# Shaping a Minibinder for a GNAT Acetyltransferase

A proline ring sits on a strand near the target's N terminus, within a site that also spans helices and the C-terminal tail. The target is a GNAT-family acetyltransferase from Bacillota, and the binder is a 69-residue miniprotein. Structures and outcomes are computed, not measured: each effect reflects how a prediction model scores the interface.

Target sequence: MLTIRPASLSDAQAIQAIYTPYVEKTAFTFEYEVPSVQEFEKRICKTLEKYPYLVAEENGQVLGYAYASTYYARTAYDWTTELSIYVAKEARGQGIGSALYTALEEELQARGYLRFLACIAVPNEASISMHEKRGYVQVAHFPKIGYKFNKWHDIVWMQKTIDGPVRKIQ

Starting binder: MSRYRGLRGADRRSKHRRLRRLIKEADTPEGRRALEAFLATLPPDERAYAGAVAETILVLRARERAERR

Predicted structure:
Amino acid sequence: MLTIRPASLSDAQAIQAIYTPYVEKTAFTFEYEVPSVQEFEKRICKTLEKYPYLVAEENGQVLGYAYASTYYARTAYDWTTELSIYVAKEARGQGIGSALYTALEEELQARGYLRFLACIAVPNEASISMHEKRGYVQVAHFPKIGYKFNKWHDIVWMQKTIDGPVRKIQ
Amino acid sequence: MSRYRGLRGADRRSKHRRLRRLIKEADTPEGRRALEAFLATLPPDERAYAGAVAETILVLRARERAERR
Repeated sequence: MLTIRPASLSDAQAIQAIYTPYVEKTAFTFEYEVPSVQEFEKRICKTLEKYPYLVAEENGQVLGYAYASTYYARTAYDWTTELSIYVAKEARGQGIGSALYTALEEELQARGYLRFLACIAVPNEASISMHEKRGYVQVAHFPKIGYKFNKWHDIVWMQKTIDGPVRKIQ
Repeated sequence: MSRYRGLRGADRRSKHRRLRRLIKEADTPEGRRALEAFLATLPPDERAYAGAVAETILVLRARERAERR
């Protein structure tokens, strides 16, 4: 049975393992080097101070993770957050990403966030389609903005709007 | 599917503010007792989520302090 729960420090090694092929074999992240397990521990804790950081696990195995982060520091953006998701290669196509995104969006909405952003390196039709099905709309295209693997890559931004009162974020 | 759920209800925003403050102040025995008392007021599913978050943050903070001594 699949469980969605907050990440703990003991998840850092599994999270690193899921992230590693994205760093080493794709431009879907613009990081060049895989962060250490200790760096993931720090990122998990820093994120949890303000945002959800969730893992999906089954039979003791972490199959994917998702978290939110600050889009930009200025106060006018306090109700805006960027969502990130990574699913283990062997776990794709099994609804893991959808389950994580549903849980993350529900936690963010419960906390009062009203604008959700995803930054997607393109081409990536699977990610774009998944976000469109969840109600995201492309709002920007930055051509040739990131350099990796001897090539410039484009990104798009996709945005979901949540209706609700503007209240101080918690 | 089983899912831990964060703080809920009409007072969820005030509960989040209080949890963040209590975690920040949990470096003293008095602060840790206040955090535990707050967690004990939560329904079981909210307590499990909030407790897991608090434990993760406090464990790393304690390890980092020990490493600097």

The binder's N-terminal loop pairs with target L2 and I4, its helix 1 faces target R111 and the tail, and its helix 3 covers target P6, L9 and L48. Every swap is in the binder and is compared with the running best.

## 1. R13→P

R13, in helix 1, lies against target R167 despite their shared positive charge. With proline, computed binding goes down. P13 only grazes the target, and binder Y49 loses touch with target L54 and E107. Lost contact and proline's poor fit in helices probably outweigh any relief from repulsion.

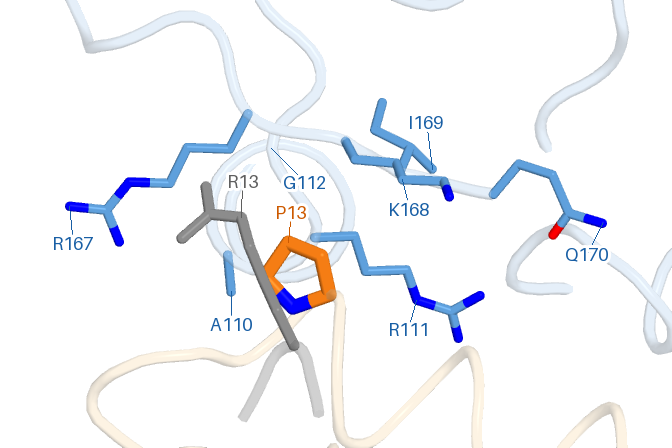
R13→P near target R111, R167 and K168, with the old side chain gray, the new one orange and target residues blue. These views use one predicted model apiece and draw its polar contacts as dashes; the discussion ignores those that don't recur across predictions.

## 2. D11→N + R13→P

The proline swap at the R167 contact is now paired with one at loop residue D11, which has no steady target partner. The pair is inferior by the score. N11 finds no partner either, and P13 again makes scant contact, so neutralizing the aspartate does not appear to rescue the proline.

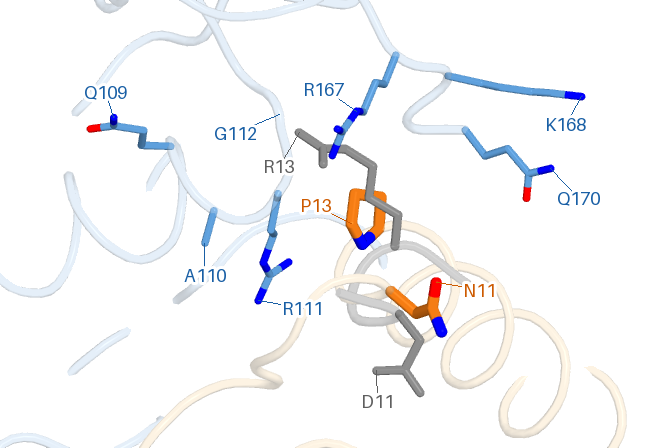
D11→N + R13→P, with target A110, R111 and R167.

## 3. A52→R

A52, in helix 3, just brushes target P6. Arginine is predicted to weaken binding. It rests against P6, but binder S2 loses its backbone hydrogen bonds to target L2 and I4. The added bulk may displace the neighboring loop.

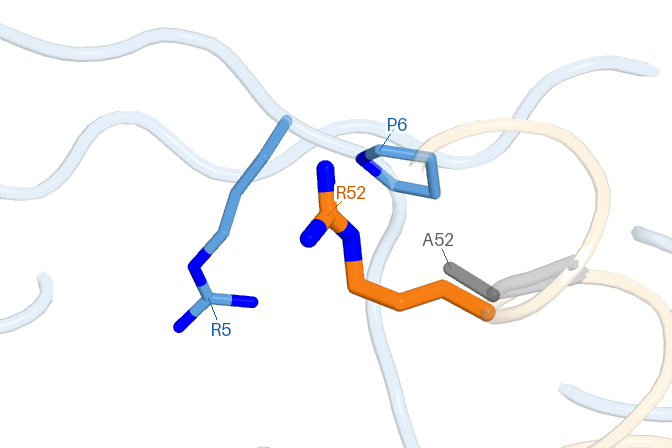
A52→R beside target R5 and P6.

## 4. Y4→M

Y4, in the N-terminal loop, forms a backbone hydrogen bond with target I4 and leans on target R5 and P6. The methionine variant is expected to be a stronger binder and becomes the running best. M4 keeps the same contacts, so they do not explain the gain; a flexible side chain may simply fit better.

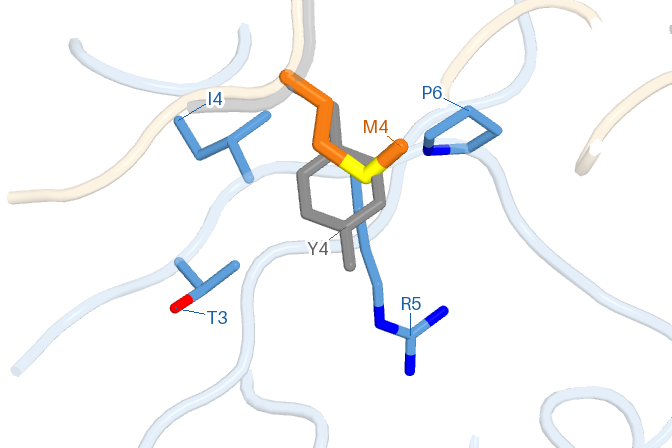
Y4→M with target I4, R5 and P6.

## 5. Y49→N

Y49, in helix 3, touches target P6 and E107 and hydrogen-bonds to target R111. With asparagine, the design is less likely to bind, by the model. N49 retains only P6, and binder S2 loses its pairing with target L2. Asparagine seems too short to span P6 and R111.

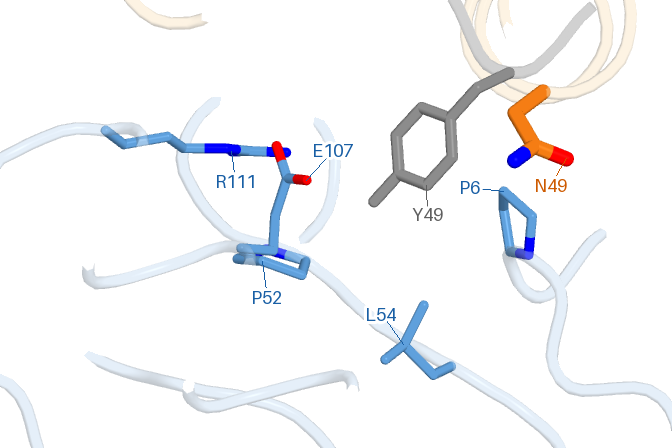
Y49→N with target P6, E107 and R111.

## 6. H16→Y

H16, in helix 1, rests against target R111. Computed binding goes up with tyrosine, and the swap joins M4 in the running best. Y16 keeps the R111 contact and adds a hydrogen bond to target E107, while binder R3 gains a salt bridge to that glutamate. A larger ring plausibly suits the arginine's flat charged group, and the hydroxyl extends its reach.

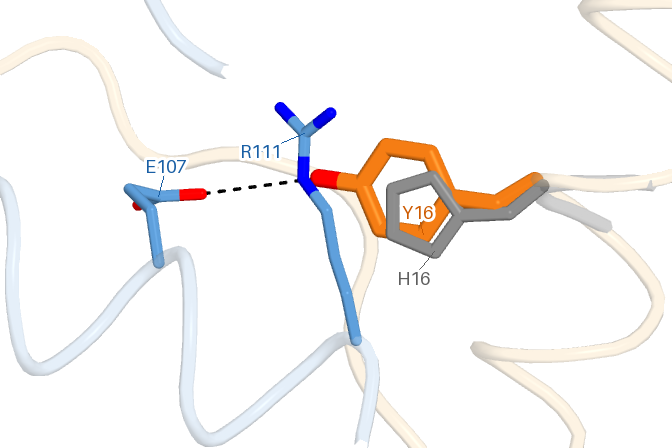
H16→Y beside target E107 and R111.

## 7. Y49→R

In the running best, Y49 contacts target P6 and hydrogen-bonds to target R111. Arginine is far inferior by the score. R49 stays on P6 but bonds to the backbone of target I4 instead, and binder S2 again loses its pairing with target L2. Arginine cannot accept a hydrogen bond from R111 as tyrosine can, and may also be repelled by it.

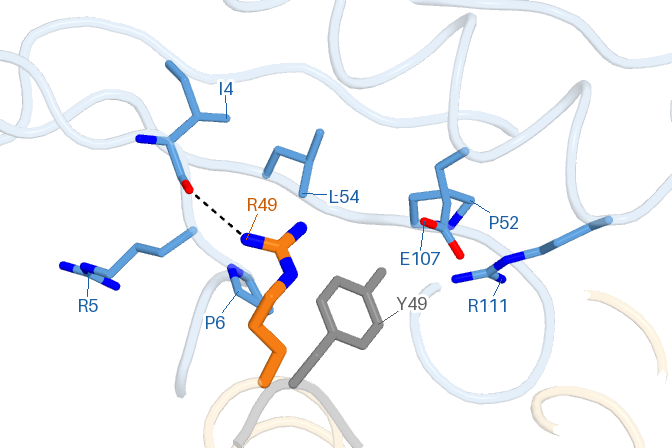
Y49→R with target I4, P6 and R111.

## 8. R3→Y + R20→Y

Loop residue R3 touches target A103 and forms salt bridges with target E106 and E107. R20, in helix 1, meets target E49 and the backbone of target I169. Together the swaps are predicted to weaken binding. Y3 hydrogen-bonds to target A103 and E107, and Y20 to target R111. These bonds may be poor substitutes for salt bridges, though either swap could be responsible.

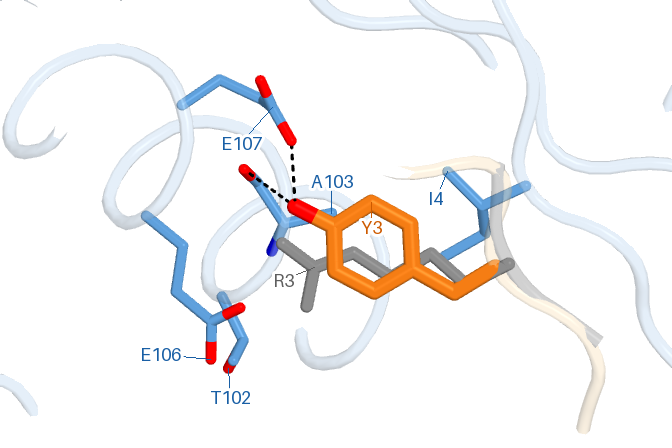
R3→Y with target A103, E106 and E107.

## 9. R17→T

R17, in helix 1, hydrogen-bonds to the backbone of target K168 and lies along target I169 and Q170. Threonine leaves computed binding about level, and R17 stays. T17 bonds to the backbone of Q170 instead, suggesting that the tail accepts different partners.

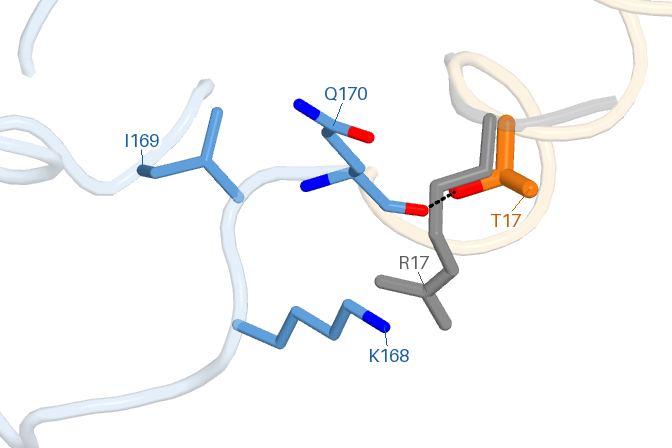
R17→T beside target K168, I169 and Q170.

## 10. Y49→M

Methionine replaces the tyrosine linking target P6 and R111. The variant is expected to be a much weaker binder. M49 hardly reaches P6 and makes no bond to R111, so a nonpolar chain apparently cannot stand in for the ring and hydroxyl.

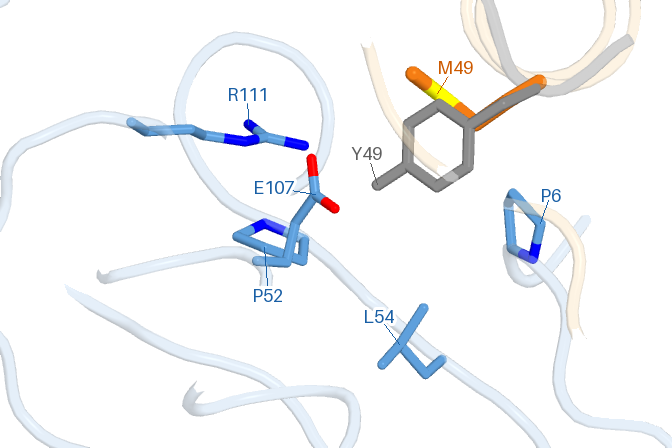
Y49→M with target P6, E107 and R111.

## 11. R12→K + L60→M

R12, in helix 1, touches target A110 and hydrogen-bonds to its backbone. L60, in helix 3, nestles against target L9, K42 and C45. Computed binding falls for the pair. K12 loses the hydrogen bond, while M60 keeps leucine's partners. Methionine may fill that patch less snugly, but neither swap is tested alone.

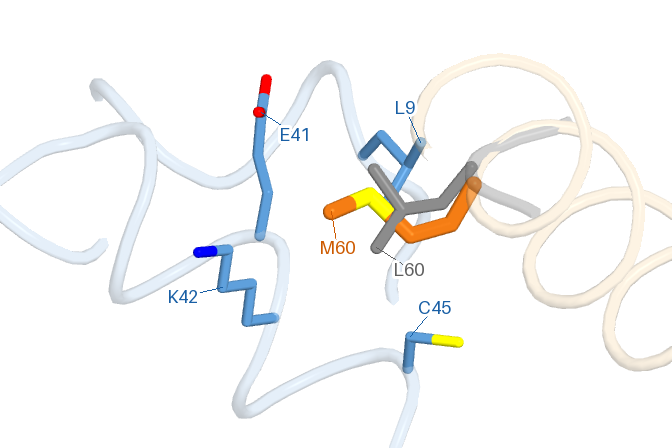
L60→M among target L9, K42 and C45.

## 12. R17→K

Lysine keeps the charge of R17, which contacts target K168, I169 and Q170. Predicted binding is essentially unchanged, and the running best stands. K17 touches only Q170, while binder R20 gains hydrogen bonds to the backbone of target E49 and Q170, perhaps compensating.

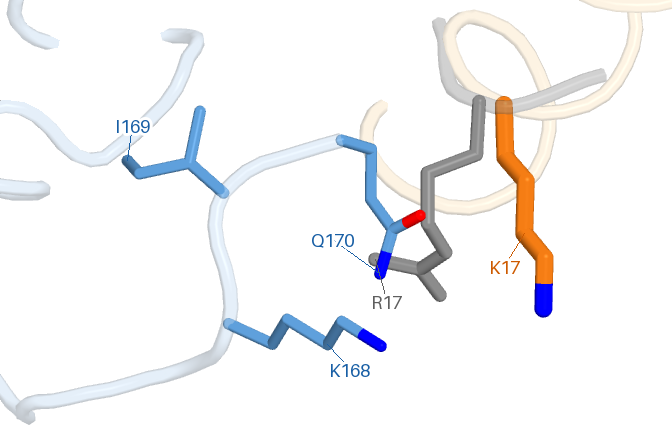
R17→K beside target K168, I169 and Q170.

## 13. R20→F + L60→E

R20 contacts target E49 and the backbone of target I169, and L60 covers target L9, K42 and C45. This combination is less likely to bind, by the model. F20 touches target E49, R111 and Q170 but cannot make the backbone bond. E60 loses K42 and brings negative charge near target E41 on a partly nonpolar patch. Either change could account for the decline.

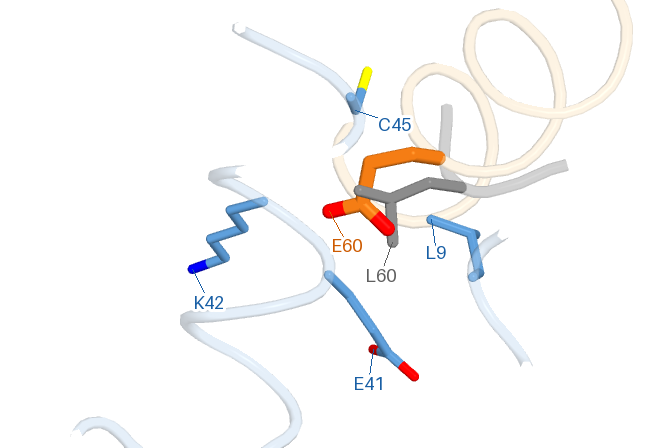
L60→E with target L9, E41, K42 and C45.

## 14. S2→K + R12→A

Loop residue S2 pairs through its backbone with target L2 and I4, and R12 hydrogen-bonds to the backbone of target A110. The double swap is superior by the score, and both changes enter the running best.

K2 preserves the pairing, while A12 scarcely meets A110. Binder R8 now contacts A110, R13 bonds to the backbone of target K168, and Y49 regains target E107. Trimming position 12 may let its neighbors settle, but the credit cannot be assigned to either swap.

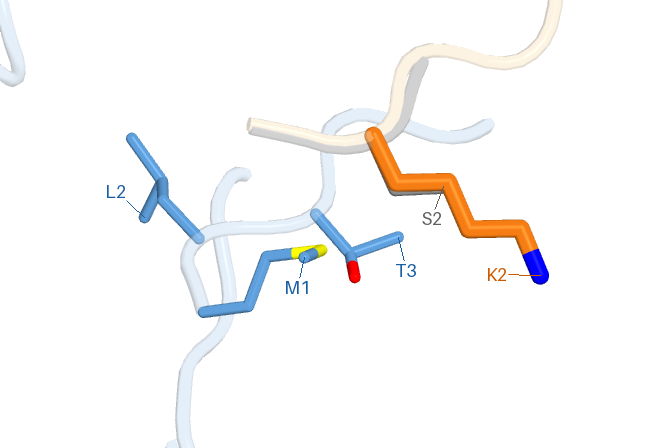
S2→K beside target M1, L2 and T3.

## 15. R3→W + Y49→L

R3 lies over target I4 and A103 and forms a salt bridge with target E106. Y49 contacts target P6, E107 and R111. Computed binding drops sharply. W3 adds contact with target T102 but gives up the salt bridge, and L49 retains only P6. Earlier replacements of Y49 make leucine a likely contributor, though tryptophan's share is unknown.

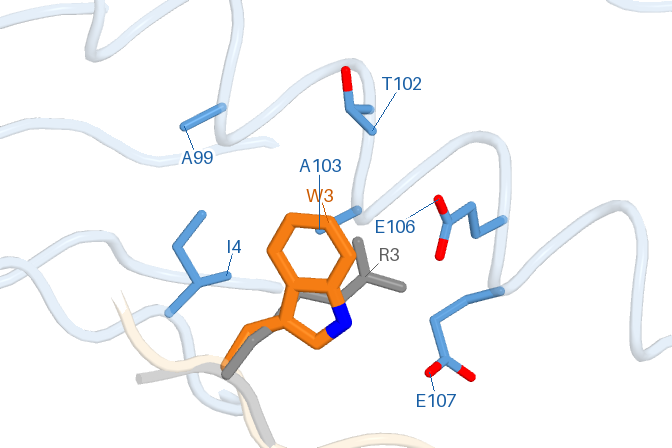
R3→W with target I4, T102, A103 and E106.

## 16. G6→A

G6, in the N-terminal loop, hydrogen-bonds through its backbone to target E107. Adding a methyl group is predicted to weaken binding. A6 touches E107 without that bond, and binder K2 loses its pairing with target L2. The loop may need a backbone shape that glycine adopts more easily.

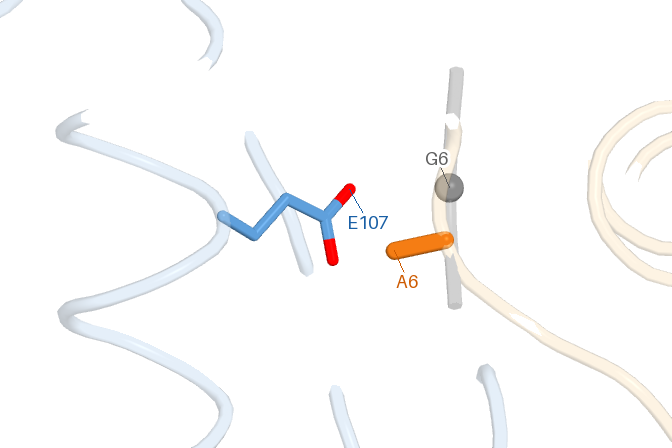
G6→A beside target E107.

## 17. R17→M + V53→R

R17 contacts the target's tail from K168 to Q170, and V53, in helix 3, sits against target P6 and L48. The result is far less likely to bind, by the model.

M17 touches only target I169. R53 leaves P6 and forms a salt bridge with target E107, close to the positive target R111, while binder G6 and R8 lose their bonds to E107. Since position 17 tolerates other swaps, R53 is the likelier cause, although it is not isolated.

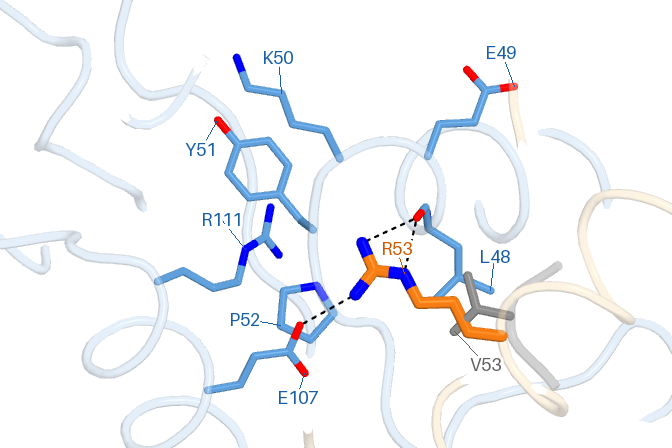
V53→R with target L48, E107 and R111.

## What the target wants

The best design comes from trial 14 and carries S2→K + Y4→M + R12→A + H16→Y. It is far superior to the start by the score, with a confidently predicted interface.

Final binder: MKRMRGLRGADARSKYRRLRRLIKEADTPEGRRALEAFLATLPPDERAYAGAVAETILVLRARERAERR

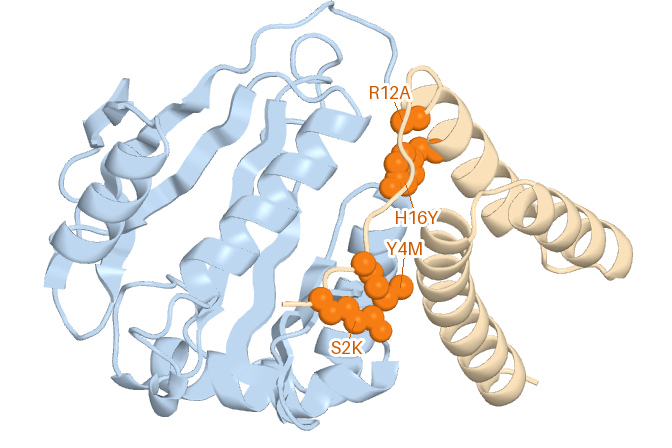
The final complex, with the target pale blue, the binder pale orange and the changed side chains as orange spheres.

The predictions most clearly favor tyrosine at binder position 49, linking target P6 to R111. They also favor tyrosine at 16 against R111, and an N-terminal loop paired with target L2 and I4, with methionine at 4 and glycine at 6. Lysine at 2 and alanine at 12 are supported only as a pair, while position 17 tolerates arginine, lysine or threonine.

In the final model, binder R3, R8 and R63 meet target E106, E107 and E41 respectively, and binder V53, T56, I57, V59 and L60 cover the patch around target L9 and L48. These contacts look worth keeping, though none of these residues is swapped alone.

The predictions argue against replacing Y49, placing proline at 13, or enlarging G6 or A52. Less certainly, they disfavor trading R3 for an aromatic residue or putting charge at 53 or 60.